# Mutating a minibinder against an Arcicella aurantiaca LytTr domain protein

The target is the LytTr DNA-binding domain-containing protein from Arcicella aurantiaca.

Target sequence: MIQGDINYSLIYLKGGRKTLVPRTLKLFESLLENYNFLRTHRGFIINCDHLLRIDRLHEEAFLTNNLQASISRRRRAEVSKRLQLIA

Starting binder: MKKLTIENIKEFFKKQKENEKKGLEFIQLVAAAYGGDENIPEDEEIEKLKDFLEENGGFEVEDISNEEFKEFIEEGADEVFKILVEEYELI

Structure prediction before any mutation:
């Protein structure tokens, strides 16, 4: 999972490690285009390999390690379609 | 001593994979020194990255100006982030 905040991205790694990068999610979305990652929200990119479920309202995605990412209204259809392909 | 080339930086970063703590520190320093998009790095951030590369990688950094180093990082930063995604396990 990568979480964006204005000018920074917080990258979540295995083992509960995190690193902060002064780049927007736009950079990482481009770099990850050929990987099983999905931008769910203006503030989130998820690793679909670590996705466990989405909530009933399709507003949040739950990942391994108790990570959680928002799903924007505009992206709900794309996210749901992508999850059907993964499952 | 190693020359500052993108290939030498990539090799250095790949070797840090087993020493993940130093690899993560390197990523933070590269990102802080990269002035792409909307950010202008401070000289302090540039010098921290130069010191890190000299101390941990044996790179020749004393003869390069901060402006020349910024241009090098602009060229090389995407390659470093690509290694992060490909070699380090993102969850």
């Amino acid at each position: 999972m990568i979480q964006g905040d204005i000018n920074y991205s917080l990258i979540y790694l295995k083992g509960g490690r995190k690193t902060l990068v002064p780049r927007t999610l736009k950079l990482f979305e481009s770099l990850l285009e050929n990987y099983n990652f999905l931008r769910t929200h203006r503030g989130f990119i998820i690793n679909c390999d670590h996705l466990l479920r989405i909530d009933r309202l399709h507003e949040e995605a739950f990942l391994t390690n108790n990570l959680q990412a928002s799903i924007s209204r505009r992206r709900r259809a794309e996210v749901s379609k992508r999850l059907q392909l993964i499952a | 001593m190693k020359k500052l080339t993108i290939e030498n930086i990539k090799e250095f970063f790949k070797k840090q994979k087993e020493n993940e703590k130093k690899g993560l520190e390197f990523i933070q320093l590269v990102a802080a020194a990269y002035g792409g998009d909307e950010n202008i790095p401070e000289d302090e951030e540039i010098e921290k990255l130069k010191d890190f590369l000299e101390e941990n990688g044996g790179f020749e950094v004393e003869d390069i100006s901060n402006e020349e180093f910024k241009e090098f990082i602009e060229e090389g930063a995407d390659e470093v982030f690509k290694i992060l995604v490909e070699e380090y396990e993102l969850i």

All structures and outcomes here are computed predictions, and none has been tested experimentally.

## Trial 1: Gln28His/Leu84Tyr/Leu90Ile

With Gln28His/Leu84Tyr/Leu90Ile, predicted binding weakens relative to the baseline (the best design so far, here the starting binder). Originally, Gln28 in binder helix 2 hydrogen-bonds to target Thr19, Leu84 in helix 4 grazes target Ile11 and Leu13, and Leu90 in the C-terminal loop nestles against target Ile2, Ile11, Leu13 and Phe37. The mutant cannot be placed reliably, so no single mutation can be blamed.

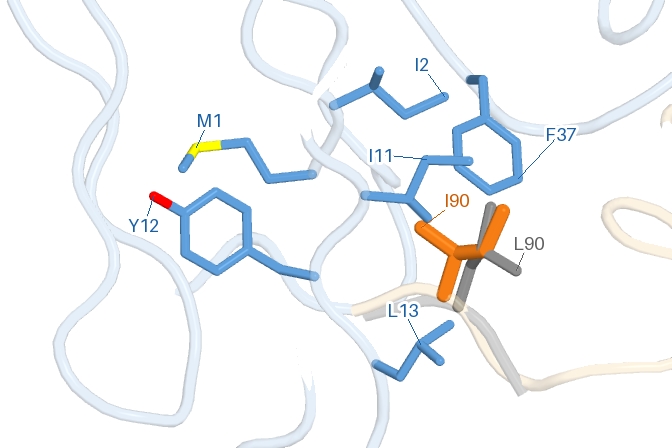
Leu90Ile near target Ile2, Ile11, Leu13 and Phe37, with the old side chain gray, the new one orange and target residues blue. Here and below, any dashes link polar atoms that lie close in one sampled model; the text follows the consensus of the predictions, so the two can differ.

## Trial 2: Asp37Asn

If Asp37Asn is engineered into the binder, the target is expected to find it about as good a partner as before. This binder loop position makes no lasting target contact as either residue, which probably explains why its charge matters so little. The baseline keeps Asp37.

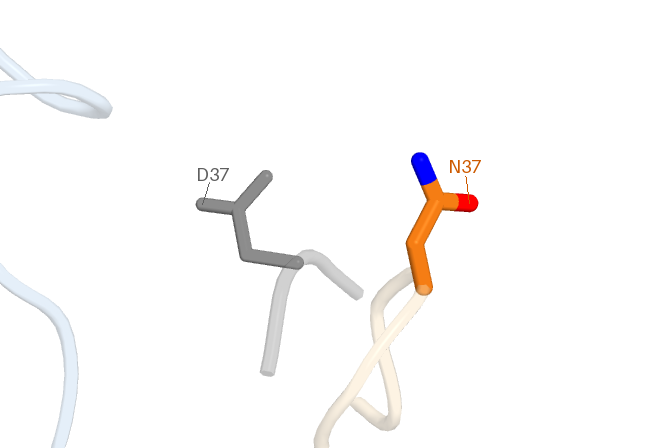
Asp37Asn, with the old binder overlaid on the new pose and no target residue near enough to draw.

## Trial 3: Ala32His/Phe81Leu/Leu90Tyr

The complex bearing Ala32His/Phe81Leu/Leu90Tyr is predicted to be far looser than the baseline's. Binder Ala32 only brushes target Pro22, but binder Phe81 rests on target Phe28 and Leu31. Shrinking that side chain while putting a bulky tyrosine into Leu90's hydrophobic site could disturb both patches, though no dependable pose emerges to check this.

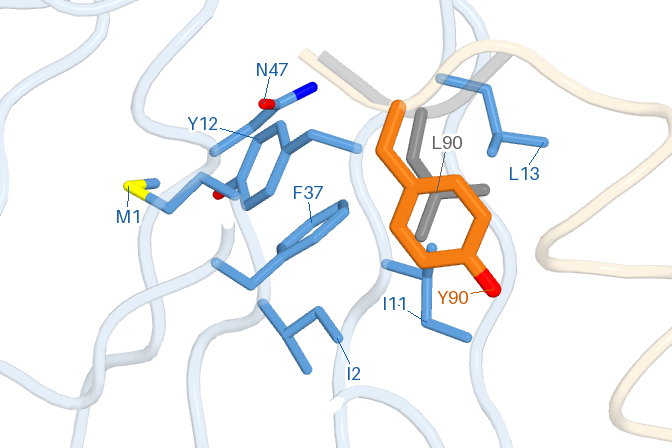
Leu90Tyr with target Ile2, Ile11, Leu13, Phe37 and Asn47.

## Trial 4: Gln28Glu/Glu86Arg

With Gln28Glu/Glu86Arg, modelled binding holds roughly steady, and neither mutation is kept. Binder Glu28 gives up the hydrogen bond to target Thr19. In helix 4, where Glu86 only skimmed target Tyr35, Arg86 lies against Tyr35 and Leu31 and hydrogen-bonds to the latter's backbone. The pose also shifts, and binder Glu20 loses its salt bridge to target Arg17, so gains and losses may cancel.

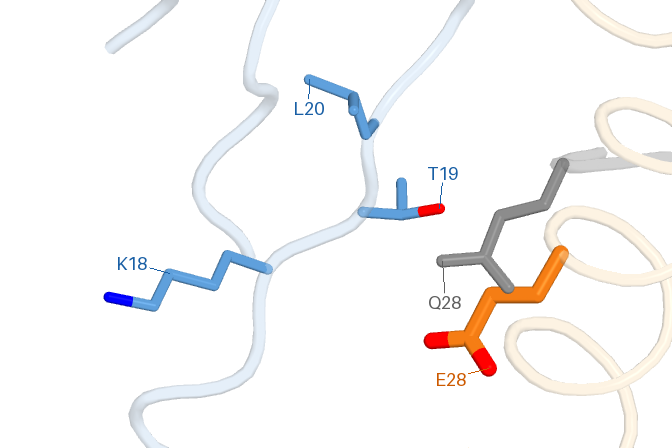
Gln28Glu beside target Lys18, Thr19 and Leu20.

## Trial 5: Val85Tyr

Given Val85Tyr, the binder is predicted to be a looser partner for the target. Val85, in binder helix 4, lightly touches target Leu32 and Tyr35. A light contact need not mean spare room, and the ring may simply be too large, although the mutant's placement is too uncertain to tell.

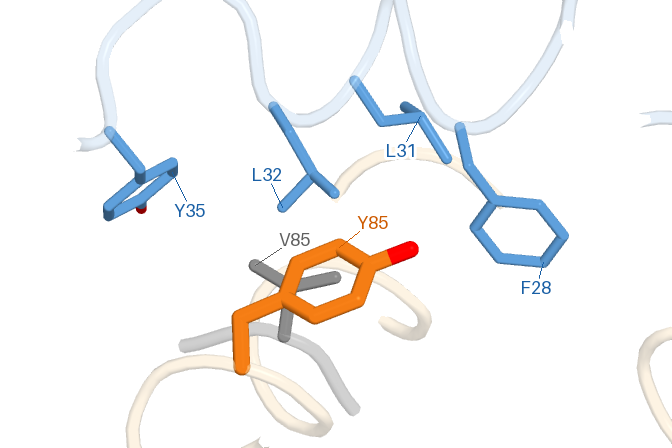
Val85Tyr among target Phe28, Leu31, Leu32 and Tyr35.

## Trial 6: Ile91Met

The complex with Ile91Met is predicted to be tighter, making this the new baseline. The binder's last residue keeps its backbone hydrogen bonds to target Met1 and Tyr12, and its packing against Leu13, Lys14, His50 and Asn65. Methionine trades side-chain contact with target Tyr12 and Leu67 for Thr64, perhaps helped by its flexibility. Binder Leu84 also settles onto target Leu13, so the benefit may not be purely local.

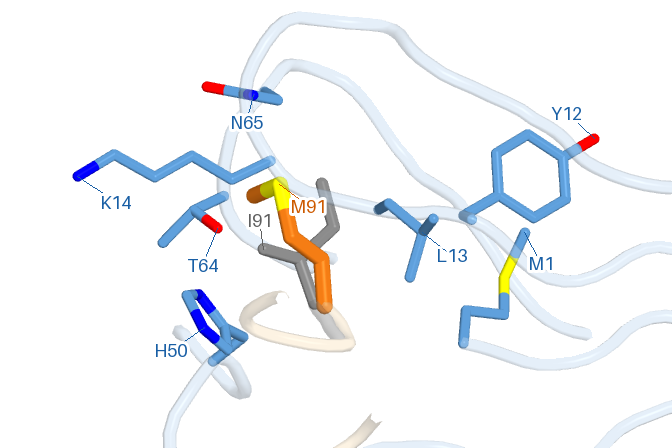
Ile91Met with target Met1, Tyr12, Lys14, His50, Thr64 and Asn65.

## Trial 7: Ala31Phe/Val80Leu/Met91Ile

With Ala31Phe/Val80Leu/Met91Ile, predicted binding improves, and all three mutations enter the baseline. In binder helix 2, Ala31 packed only against target Val21, whereas Phe31 also reaches Arg23, Leu27, Phe28 and Leu31. Binder position 80 stays clear of the target, and Ile91 recovers its original contacts. Covering that largely hydrophobic patch with a ring is the most plausible source of the gain, but it is not tested alone.

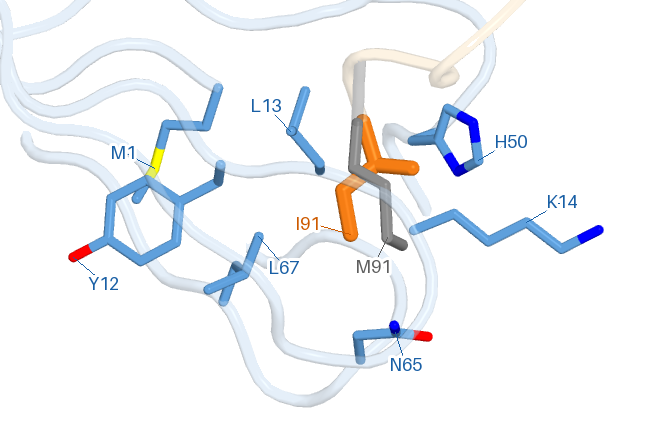
Met91Ile with target Tyr12, Leu13, Lys14, His50, Asn65 and Leu67.

## Trial 8: Leu84Phe/Leu90Gln

If Leu84Phe/Leu90Gln goes into the binder, the target is expected to find it a much looser partner. Both binder leucines lean on target Ile11 and Leu13. Phenylalanine could crowd that shared surface, and glutamine brings a polar amide to a greasy site. Without a trustworthy pose, either remains a possible cause.

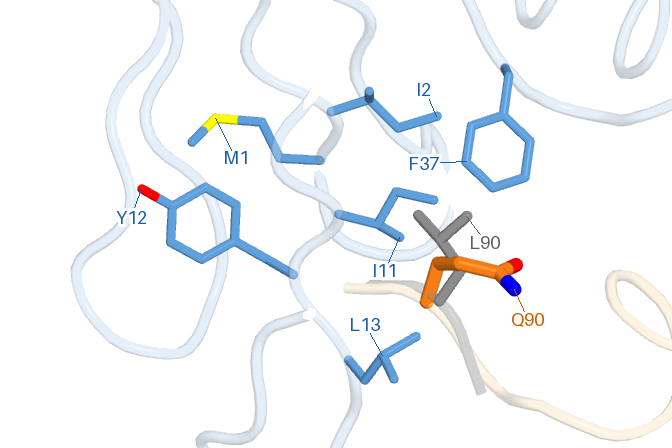
Leu90Gln near target Ile2, Ile11, Leu13 and Phe37.

## Trial 9: Glu86Val/Ile91Thr

The complex carrying Glu86Val/Ile91Thr is modelled as far looser than the baseline's. Binder Glu86 by now hydrogen-bonds to target Tyr35, while valine makes no steady contact. Binder Thr91 merely grazes target Lys14, losing both Ile91's broad packing and its backbone bonds to target Met1 and Tyr12. The terminal anchor looks like the larger loss, suggesting that a small polar side chain cannot hold the backbone there.

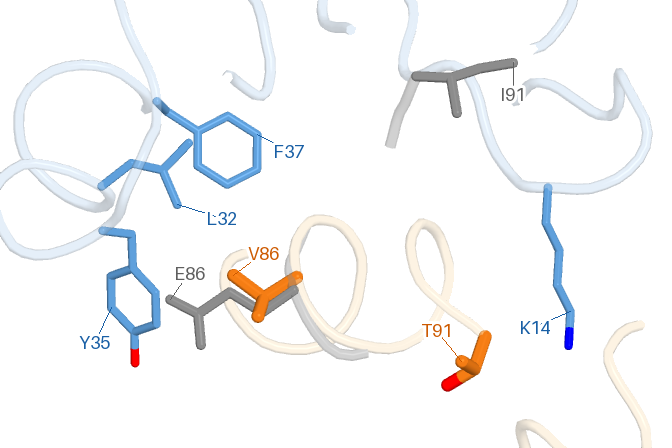
Glu86Val/Ile91Thr with target Lys14, Leu32, Tyr35 and Phe37, the old binder overlaid on the new pose.

## Trial 10: Leu90Ile

With Leu90Ile alone, computed binding weakens. Binder Ile90 retains target Ile2, Ile11 and Phe37 and the backbone hydrogen bond to Asn47, but lets go of Met1 and Leu13. The salt bridge from binder Glu20 to target Arg17 also disappears. Isoleucine branches closer to the backbone than leucine, which may fit less well in this version of the binder.

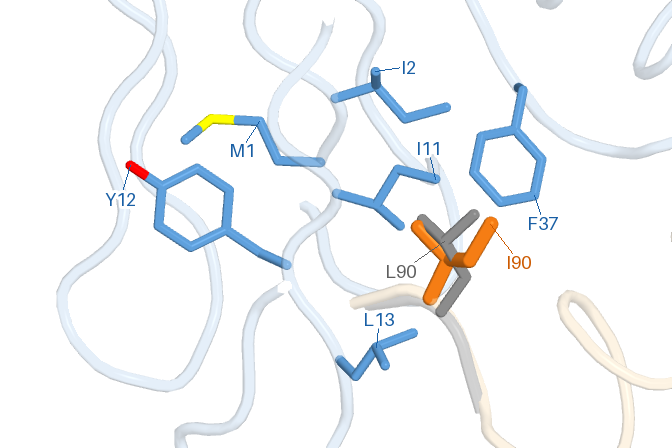
Leu90Ile beside target Met1, Ile2, Ile11, Leu13 and Phe37.

## Trial 11: Asn39Asp

Adding Asn39Asp is predicted to give the target a looser partner. This binder loop residue lies against target Arg23 in both forms, but the new negative charge makes no salt bridge with it. Binder Glu45 pairs with that arginine instead, while binder Phe31 slips off target Arg23 and Leu27, and binder Glu20 loses its bridge to target Arg17. The rearrangement seems to cost more than it earns.

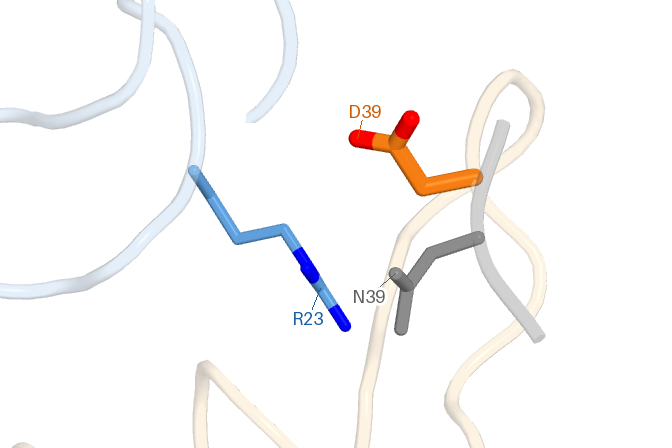
Asn39Asp next to target Arg23.

## Trial 12: Leu24Phe/Glu89Ala

The complex with Leu24Phe/Glu89Ala is expected to be looser than the baseline's. In binder helix 2, Phe24 adds target Leu13 and Arg17 to its packing on Thr19, but loses Leu24's backbone hydrogen bond to Thr19. Binder Ala89 keeps the backbone pairing with target Lys14 but cannot make Glu89's salt bridge. The extra packing apparently fails to offset those polar losses.

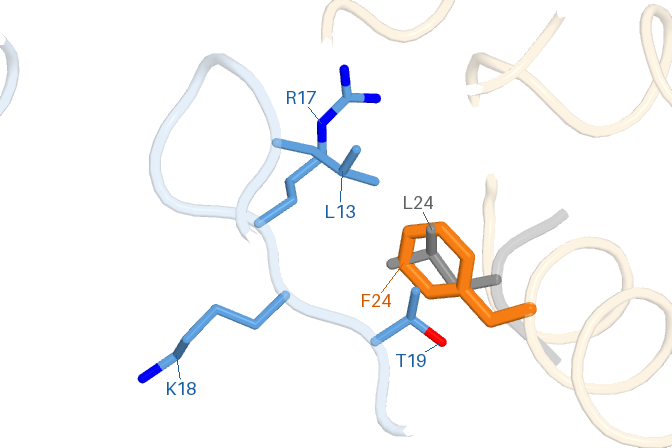
Leu24Phe with target Leu13, Arg17, Lys18 and Thr19.

## Trial 13: Phe31Leu/Leu90Arg

With Phe31Leu/Leu90Arg, predicted binding weakens sharply, and the binder has no well-defined placement. One mutation removes the binder's ring from the patch around target Val21 and Phe28. The other puts a charge where binder Leu90 met target Ile11, Leu13 and Phe37. Burying arginine there should be costly, but the effects cannot be separated.

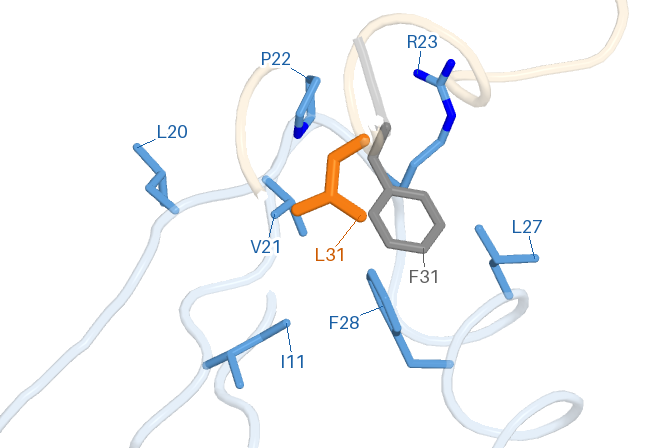
Phe31Leu near target Val21, Arg23, Leu27 and Phe28, with the variant overlaid on the earlier design's pose.

## Trial 14: Gly76Ala/Leu90Ile

If Gly76Ala/Leu90Ile is built in, the target is predicted to find the binder a tighter partner, and both mutations join the baseline. Binder Ile90 holds target Ile11, Leu13 and Phe37 and keeps its backbone bond to Asn47, while giving up Met1 and Ile2.

Leu90Ile alone did worse on the same baseline, so Gly76Ala makes the difference. Contacts do not explain it, since binder position 76 has no steady contact with the target. Alanine favors helices more than glycine does, and may steady helix 4 and the tail that follows it.

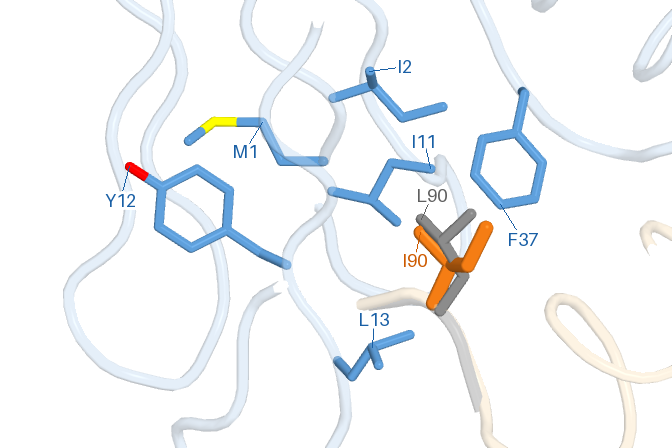
Leu90Ile with target Ile2, Ile11, Tyr12, Leu13 and Phe37.

## Trial 15: Glu86Arg

The complex bearing Glu86Arg is predicted to be about as tight as the baseline's, so Glu86 stays. Binder Arg86 loses the hydrogen bond to target Tyr35 but still lies against it. Tolerating a charge reversal suggests that a long side chain matters more here than its charge.

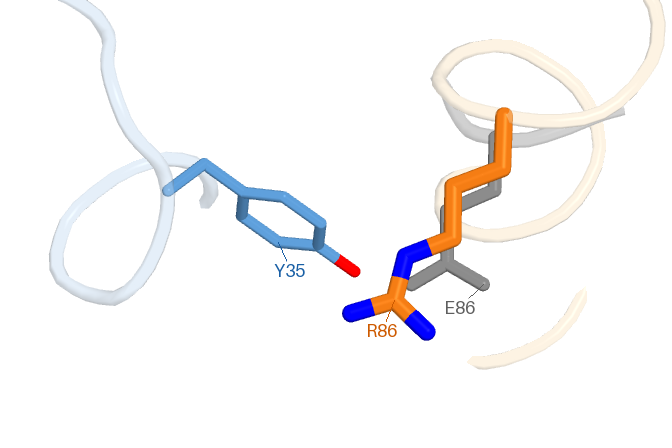
Glu86Arg beside target Tyr35.

## Trial 16: Ile27Met

With Ile27Met, modelled binding weakens. Ile27, in binder helix 2, only brushes target Thr19 and Val21, and methionine makes no lasting contact. Elsewhere, binder Phe31 and Asp78 lose target Leu31, and binder Leu84 loses target Ile11. Ile27 may therefore help position the residues that do the packing.

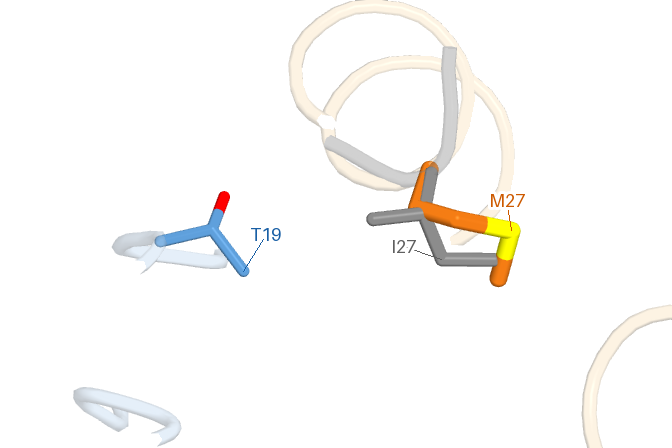
Ile27Met near target Thr19.

## Trial 17: Phe31Leu/Phe81Ile

With Phe31Leu/Phe81Ile engineered in, the target is expected to find the binder a looser partner. Binder Leu31 still packs against target Val21 and Phe28 but no longer against Arg23, Leu27 or Leu31. Binder Ile81 keeps target Leu31 while losing Phe28 and Leu32. Both replacements are hydrophobic, so size and shape are probably what this broad surface misses.

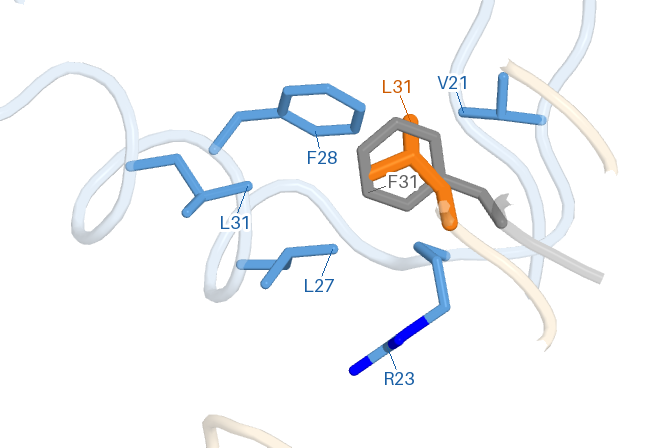
Phe31Leu with target Val21, Arg23, Leu27, Phe28 and Leu31.

## Trial 18: Glu20Lys/Gln28Asp

The complex with Glu20Lys/Gln28Asp is predicted to be far looser than the baseline's. Binder Lys20 replaces the salt bridge to target Arg17 with a close approach of two positive charges. The shorter binder Asp28 still hydrogen-bonds to target Thr19 but misses the Leu20 backbone that Gln28 reached. Repulsion and the lost bond may both contribute.

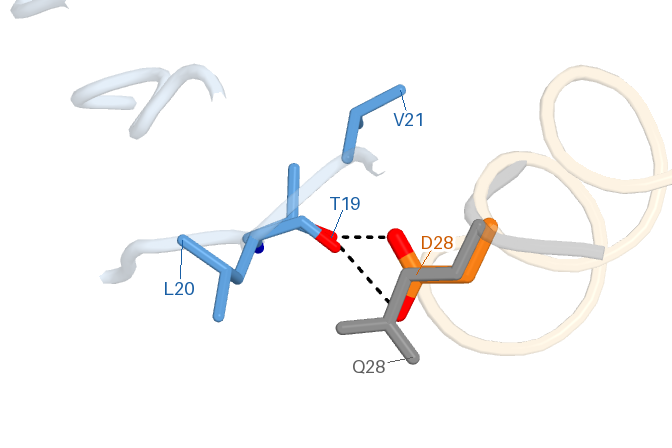
Gln28Asp beside target Thr19, Leu20 and Val21.

## What this target wants from a binder

The best design overall comes from trial 14 and carries Ala31Phe/Gly76Ala/Val80Leu/Leu90Ile. It is predicted to bind far better than the starting binder, with a confidently modelled interface.

Final binder: MKKLTIENIKEFFKKQKENEKKGLEFIQLVFAAYGGDENIPEDEEIEKLKDFLEENGGFEVEDISNEEFKEFIEEAADELFKILVEEYEII

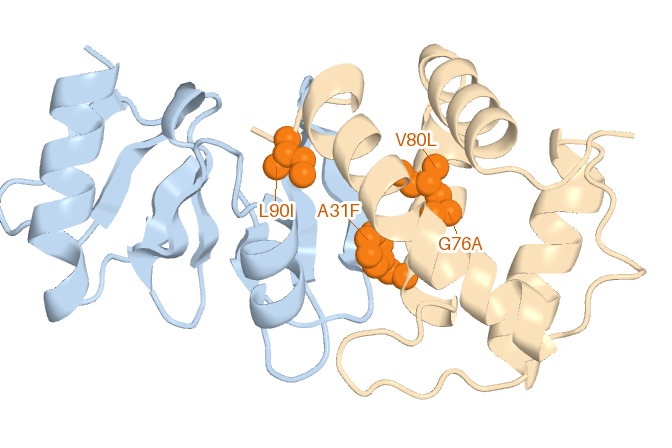
The whole final complex, with the target pale blue, the binder pale orange and side chains that differ from the start as orange spheres.

The predictions favor aromatic rings at binder positions 31 and 81, covering the target surface formed by Val21, Leu27, Phe28, Leu31 and Leu32. They also favor a hydrophobic tail: leucine at 90, or isoleucine alongside Ala76, against target Ile11, Leu13 and Phe37, then isoleucine or methionine at 91. These side chains accompany backbone hydrogen bonds from binder residues 89 to 91 to target Met1, Tyr12, Lys14 and Asn47.

Around those anchors, the favored binder has Glu20 facing target Arg17, Gln28 reaching target Thr19 and Leu20, and a long side chain at 86 against target Tyr35. It retains the aliphatic Leu24, Ile27, Leu84 and Val85, and uses helix-friendly alanine at 76.

The predictions argue against tyrosine at binder position 85, methionine at 27 and aspartate at 39, each tested alone. On the weaker evidence of combined mutations, they also disfavor polar or bulky residues at 90, threonine at 91, aromatics at 24 or 84, smaller side chains at 31 and 81, and a positive charge opposite target Arg17.